Scientist: The target is a DUF4123 domain-containing protein from Pseudomonadota, possibly just one domain of it: MDHLLRDNTTLELYAWLEEDAELPGWDVLVGNPFGKSLPEDQFTTVQNYFAEYHLEYFRQRLYRHFPSRLHALLLFATRVDAETFRAKHPARVFGRTLVCARSKGAYLCSFHDSSWLDYLRLPHSLSLSTLDTIANHYWKGALVEEAGLTFMNERWREPPVIEALFQGTLEAVAPGQQSGWLPGFG

The starting minibinder is: MEKTFRFRLGNVEIEIIIKKDDDGGATFILYVTDPSDDDPEDLQELFKSNPEEFLEFFREVMDYAE

Co-folded model of the target and the binder:
Amino acid sequence: MDHLLRDNTTLELYAWLEEDAELPGWDVLVGNPFGKSLPEDQFTTVQNYFAEYHLEYFRQRLYRHFPSRLHALLLFATRVDAETFRAKHPARVFGRTLVCARSKGAYLCSFHDSSWLDYLRLPHSLSLSTLDTIANHYWKGALVEEAGLTFMNERWREPPVIEALFQGTLEAVAPGQQSGWLPGFG
Amino acid sequence: MEKTFRFRLGNVEIEIIIKKDDDGGATFILYVTDPSDDDPEDLQELFKSNPEEFLEFFREVMDYAE
């Protein structure tokens, strides 16, 4: 699959949404959407944003034609990807409903393995060169399993979860619940 | 060689310490401090409202780390 699409043909993407929620951006995947931060949640929140801002810094230098995680809508490429994400991170989608969103008009969309961010968020100290290597793999569309990563001297393996960074207009497909009224931010 | 960078986000102070070693590598250490226990900040909302300010701070950190 081409990792970067600039097109106007119909594209269907998936998201876990709360009732009446807008399509998720970067902040939903980084922070806790269910309540106020606790002291330890504040540290984890900042650590998660550190990873996000490093990815954006790297994008601006080497991948400027790709959508930014800070401004694009963040969805799953397929239903299987969305379900794999739920299996890996059940607390992050608790109380949410899986919605199919369909593109309307022209868009820019790129596809990436979100499991690279799971690695960045592990409790480890990383060198700048390691952070840059991971960021490069994410942006070029590589799969985590291809890298042979280790953590605490053991093989670290995660199933890929392909996410989409989407700029354009999306409309929900599910009639009567989320249908037809989800605007894009293009 | 070591340098400390500080950023204030509402009442929360974010401190990043960069330790550069002799072989050209850099290690990042992160501290987060909220001096107000009575009314904790919503960091997610603060990051959402003005991400460009933190991105500029982050660029300063990365410029030193390289």

What is the site like?

Colleague: It is largely helical, with an aromatic-rich stretch from target Gln42 to Gln60, leucines around Leu128, and nearby loops carrying Trp26, Phe34 and Leu70. Every structure and binding outcome here is computed, and none is measured. The starting binder cannot be placed reliably on the target.

Scientist: In the first trial, does F28I+D63K damage the interface?

Colleague: No, it likely benefits binding, and becomes the working design. The binder now settles into place, with Ile28, on its third strand, against target Phe50 and Leu128 and hydrogen bonded backbone to backbone with target Leu126. Binder Lys63 finds no lasting partner. Isoleucine suits both a strand and greasy neighbours, but the mutations come together, so neither takes sole credit.

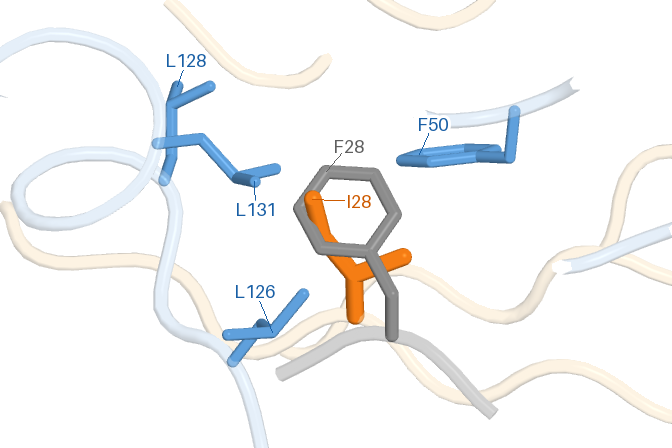
F28I near target Phe50, Leu126 and Leu128, with the old side chain gray, the new one orange and target residues blue. Here and below, any dashes link polar atoms that lie close in one sampled model; the discussion ignores those that don't recur across predictions.

Scientist: Is the binder improved by P51K?

Colleague: It appears so in the prediction, and we keep it. In the binder's helix, Pro51 lies against target Tyr53. Lys51 reaches target Trp26 and Leu70, hydrogen bonding to the latter's backbone, while binder Lys48 gains a salt bridge with target Asp27. Lysine's long stem and polar tip plausibly suit this loop region.

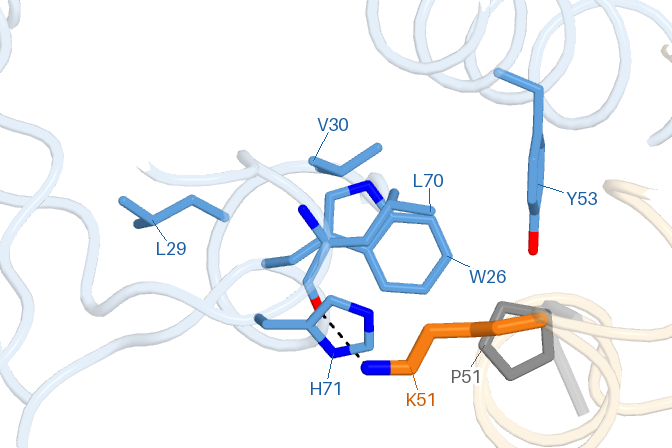
P51K with target Trp26, Tyr53 and Leu70.

Scientist: Any binding benefit from Q44R+F54W?

Colleague: None. It's a large predicted liability. Binder Gln44 rests against target Gly31 and Tyr49, and binder Phe54 against target Tyr53; with both enlarged, no dependable pose remains. Crowding is possible, but either mutation could be responsible.

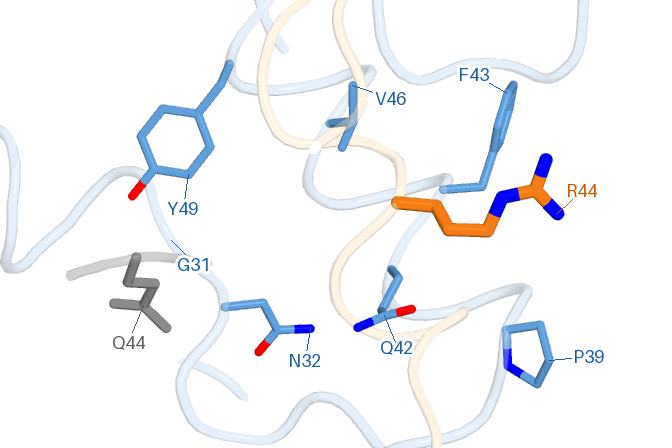
Q44R laid onto the earlier pose, near target Gly31, Val46 and Tyr49.

Scientist: Tell me whether F47I+F54Y affects binding.

Colleague: It seems to: predicted binding weakens drastically, and the placement again becomes uncertain. Binder Phe47 normally meets target Val46, Tyr49 and Tyr53, the last shared with binder Phe54. Losing a ring or adding a hydroxyl may upset this cluster. This trial and the last both change binder Phe54, though neither isolates it.

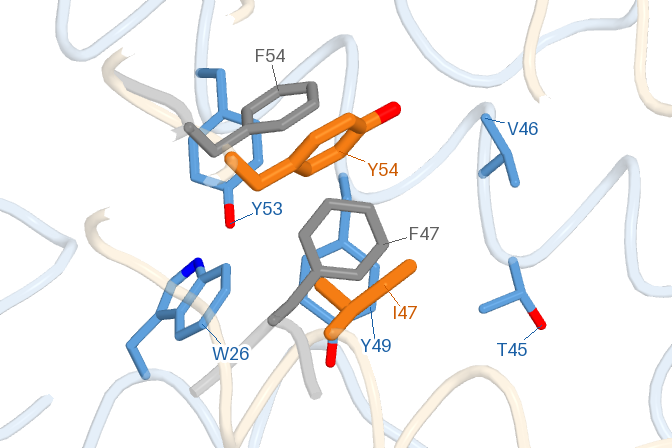
F47I+F54Y with target Val46, Tyr49 and Tyr53.

Scientist: I wonder whether K48N+M62W makes a weaker binder.

Colleague: Yes, a weaker one, by prediction. Binder Asn48 trades the salt bridge with target Asp27 for a hydrogen bond to its backbone. Binder Trp62 keeps methionine's contacts with target His54, Tyr57 and Leu128 and adds Phe50 and Leu131. The lost charge or the extra bulk may outweigh that wider contact.

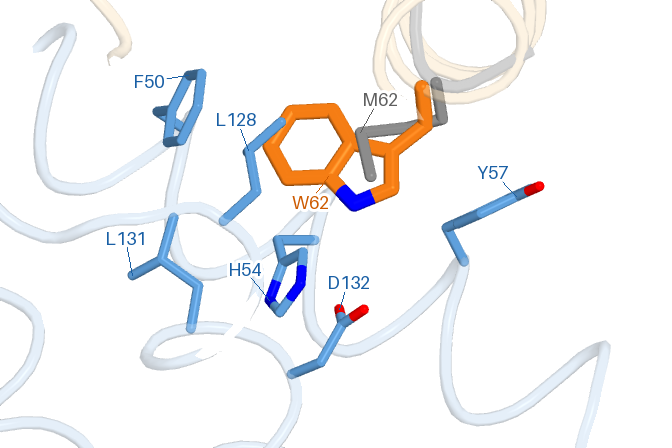
M62W among target Phe50, His54, Tyr57, Leu128 and Leu131.

Scientist: Does D34E+M62P harm the interface?

Colleague: Yes, binding likely suffers badly. Binder Glu34 keeps aspartate's hydrogen bond to target Gln42, but binder Pro62 only grazes target Tyr57. The pose shifts, and the binder's strands lose contacts with target Val46 and Phe50 and a backbone bond to Leu128. Proline disrupts helices, making it the likelier, though unproven, culprit.

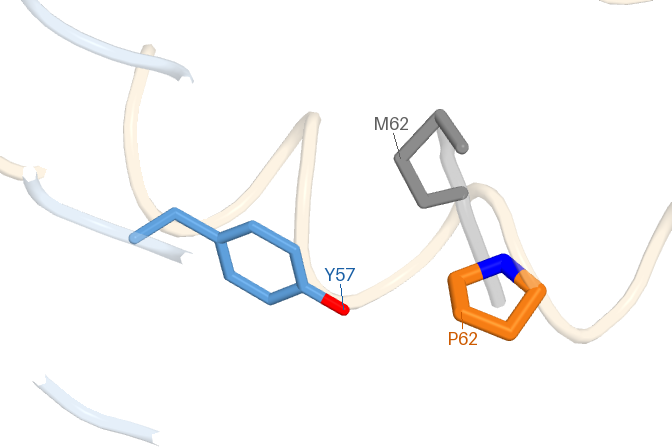
M62P near target Tyr57, with the old binder laid onto the new pose.

Scientist: Is E41Q an improvement?

Colleague: It appears not; predicted binding hardly changes, so we leave it out. Binder Glu41, in a loop, only brushes target Gln42, and glutamine makes no persistent contact. Binder Met62 slips off target His54 at no evident cost. This peripheral charge seems dispensable.

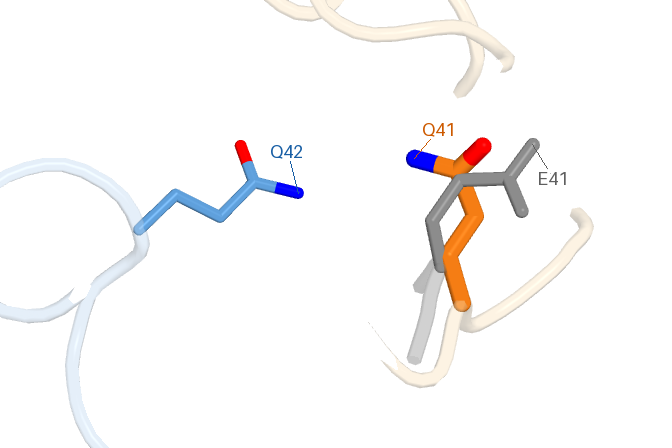
E41Q near target Gln42.

Scientist: Any benefit from N50M+F58V?

Colleague: No predicted benefit, no harm, and the working design stands. Binder position 50 loses a marginal contact with target Tyr53. In the binder's helix, Val58 retains target Phe50 and Tyr53 but gives up phenylalanine's reach to His54 and Tyr57. A ring there seems unnecessary.

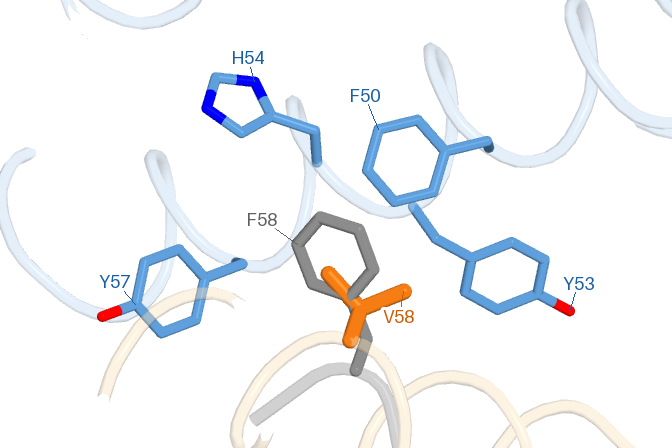
F58V with target Phe50, Tyr53, His54 and Tyr57.

Scientist: Does E66F affect binding?

Colleague: It seems to: modelled binding weakens. The binder's terminal Glu66 hydrogen bonds to target Tyr57 and forms a salt bridge with target Arg61. Phenylalanine leans on target Tyr57 and Asp132 but can make neither bond, and binder Ile28 loses its backbone bond to target Leu126. This charged edge probably prefers a polar partner.

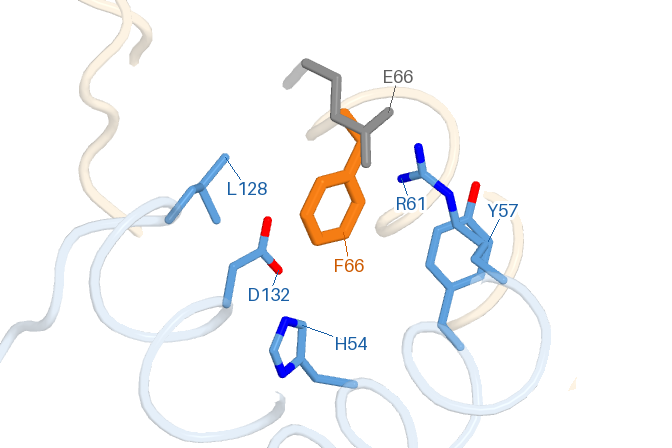
E66F with target Tyr57, Arg61 and Asp132.

Scientist: Does Q44L make it a weaker binder?

Colleague: Yes, it is predicted to be weaker. Where binder Gln44 sits against target Gly31 and Tyr49, leucine only skims them and Asp27. Binder Phe47 also loses its backbone hydrogen bond to target Tyr53. A branched, nonpolar side chain may fit poorly beside this target loop.

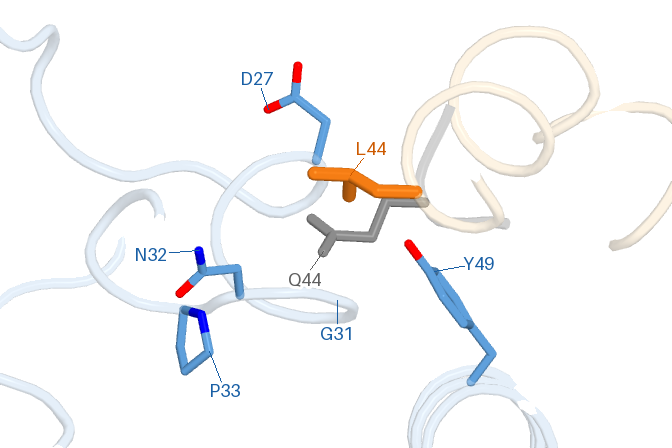
Q44L near target Asp27, Gly31 and Tyr49.

Scientist: Does F58I damage the interface?

Colleague: No, it likely benefits binding, and joins the working design. Like valine, binder Ile58 keeps target Phe50 and Tyr53 while releasing His54 and Tyr57. Binder Met62 moves from target Leu128 to Phe50. Isoleucine may fill the space more snugly than valine or phenylalanine, but the contacts alone don't explain the gain.

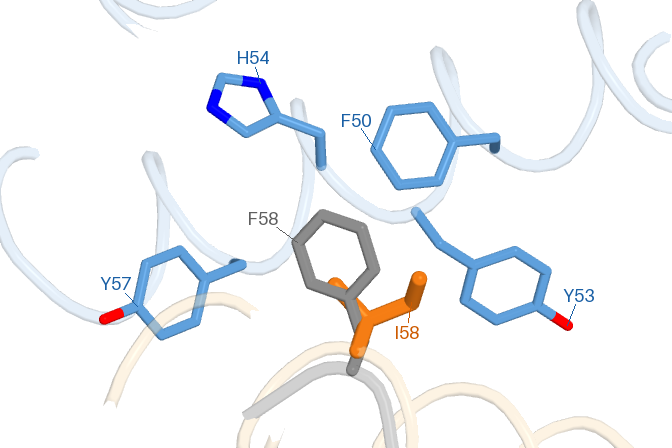
F58I with target Phe50, Tyr53, His54 and Tyr57.

Scientist: Is the binder improved by D38Y+P40V?

Colleague: It appears not; predicted binding worsens. This binder loop previously just brushes target Gln42. Now binder Tyr38 makes a backbone hydrogen bond to it and binder Val40 meets target Glu40 and Asp41, while binder Asp34 loses its close fit against target Gln42. Valine beside acids, or a loop loosened without proline, could be the cost.

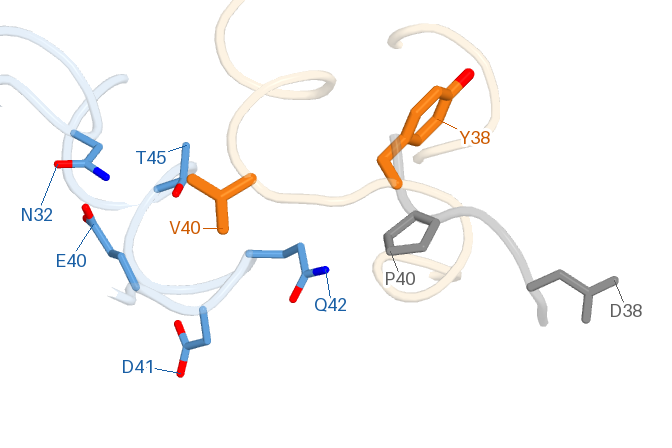
D38Y+P40V near target Glu40, Asp41 and Gln42, with the old binder laid onto the new pose.

Scientist: Any binding benefit from K48R+K51W?

Colleague: None. It's predicted to be a severe liability. Binder Arg48 loses lysine's contact with target Asp27, and binder Trp51 keeps target Tyr53 but loses Trp26. The slimmer lysines may reach these target loops more easily, though the two effects can't be separated.

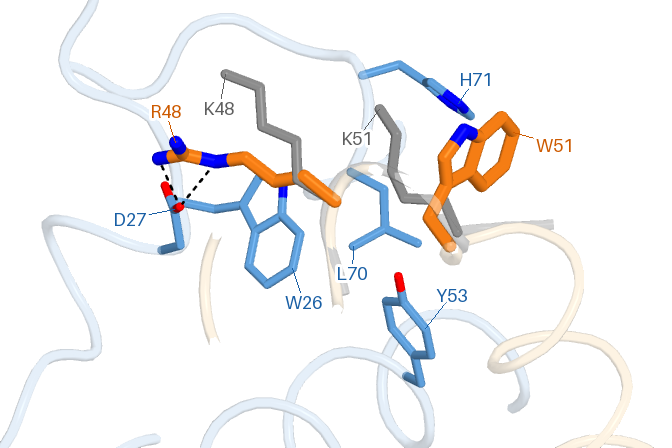
K48R+K51W with target Trp26, Asp27 and Tyr53.

Scientist: Tell me whether L30N affects binding.

Colleague: It seems to: predicted binding weakens sharply. Leu30, on the binder's third strand, nestles against target Phe43, Val46 and Gln47; asparagine only grazes target Phe43 and Phe50. Along that strand, Ile28 and Asp34 lose their hydrogen bonds to target Leu126 and Gln42. A polar amide on this greasy patch probably unseats the strand.

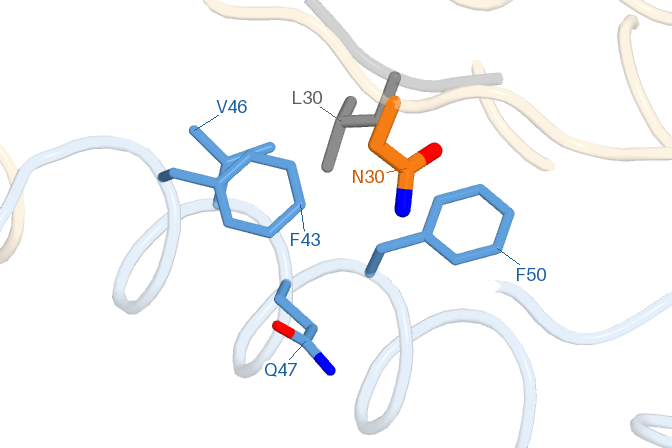
L30N with target Phe43, Val46, Gln47 and Phe50.

Scientist: Might P35A+D39T make a weaker binder?

Colleague: Not weaker; predicted to be stronger, in fact, so both are carried forward. Neither binder loop position holds a contact with the target before or after. Yet binder Gln44 gains contact with target Phe34 and hydrogen bonds to target Tyr49 and the Gly35 backbone. The effect is presumably indirect, perhaps through the loop letting the helix settle differently.

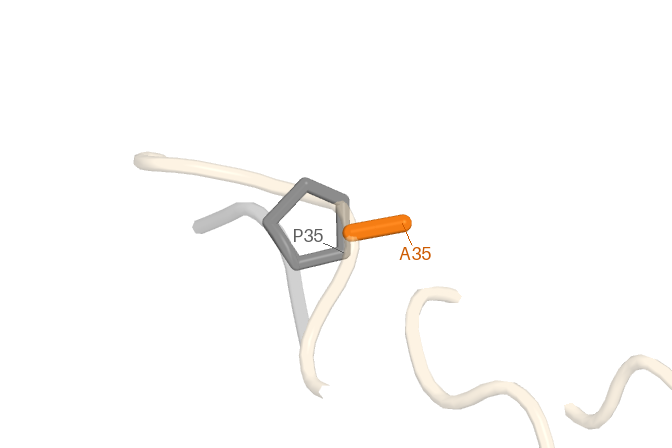
P35A, with no target residue close enough to be drawn.

Scientist: Does Q44K damage the interface?

Colleague: Yes, binding likely suffers greatly. Binder Gln44 hydrogen bonds to target Tyr49 and the backbone of Pro33 and Gly35. Lysine loses those bonds and forms a salt bridge with target Glu40, while binder Lys48 and Lys51 leave target Phe34. Glutamine's amide, which both donates and accepts hydrogen bonds, seems hard to replace, consistent with the leucine and arginine variants.

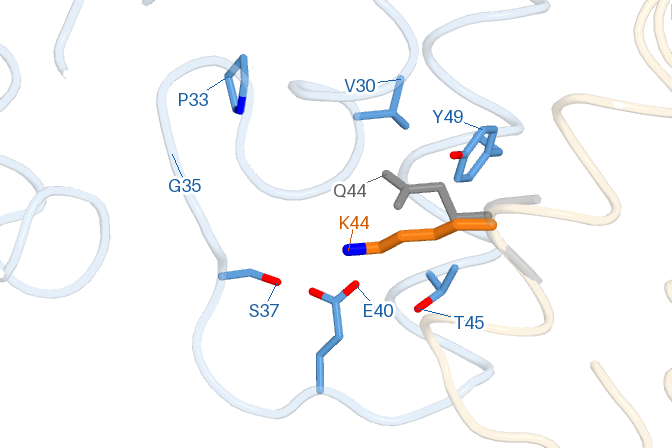
Q44K with target Pro33, Gly35, Glu40 and Tyr49.

Scientist: Which design comes out best overall?

Colleague: The one carrying F28I+P35A+D39T+P51K+F58I+D63K. Its interface is confidently modelled, and its predicted binding is far better than the start's. Its sequence is: MEKTFRFRLGNVEIEIIIKKDDDGGATIILYVTDASDDTPEDLQELFKSNKEEFLEFIREVMKYAE

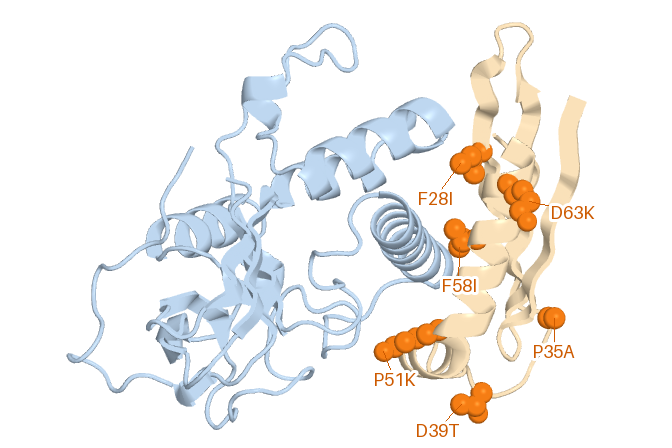
The final complex, with the target pale blue, the binder pale orange and side chains that differ from the start as orange spheres.

Scientist: So what does this target want from a binder?

Colleague: The predictions favor a hydrophobic strand and helix covering its aromatic face. On the binder's strand, Ile28, Leu30 and Val32 cover target Phe43, Val46 and Phe50, while the backbone at Ala26 and Ile28 pairs with target Leu128 and Leu126. On the binder's helix, Phe47, Phe54, Leu55, Ile58 and Met62 line target Tyr49, Tyr53 and Tyr57, with a medium-sized aliphatic side chain preferred at 58.

Around that core, they favor well-placed polar groups: binder Asp34 for target Gln42, binder Gln44 for target Tyr49 and the Pro33 to Gly35 loop, and binder Lys51 for the backbone of target Leu70.

They argue against a polar residue at binder position 30, replacing binder Gln44, or swapping binder Glu66 for an aromatic ring. More tentatively, since these changes come in pairs, avoid bulkier residues at binder positions 51, 54 and 62, proline at 62, and replacing binder Phe47 or Lys48.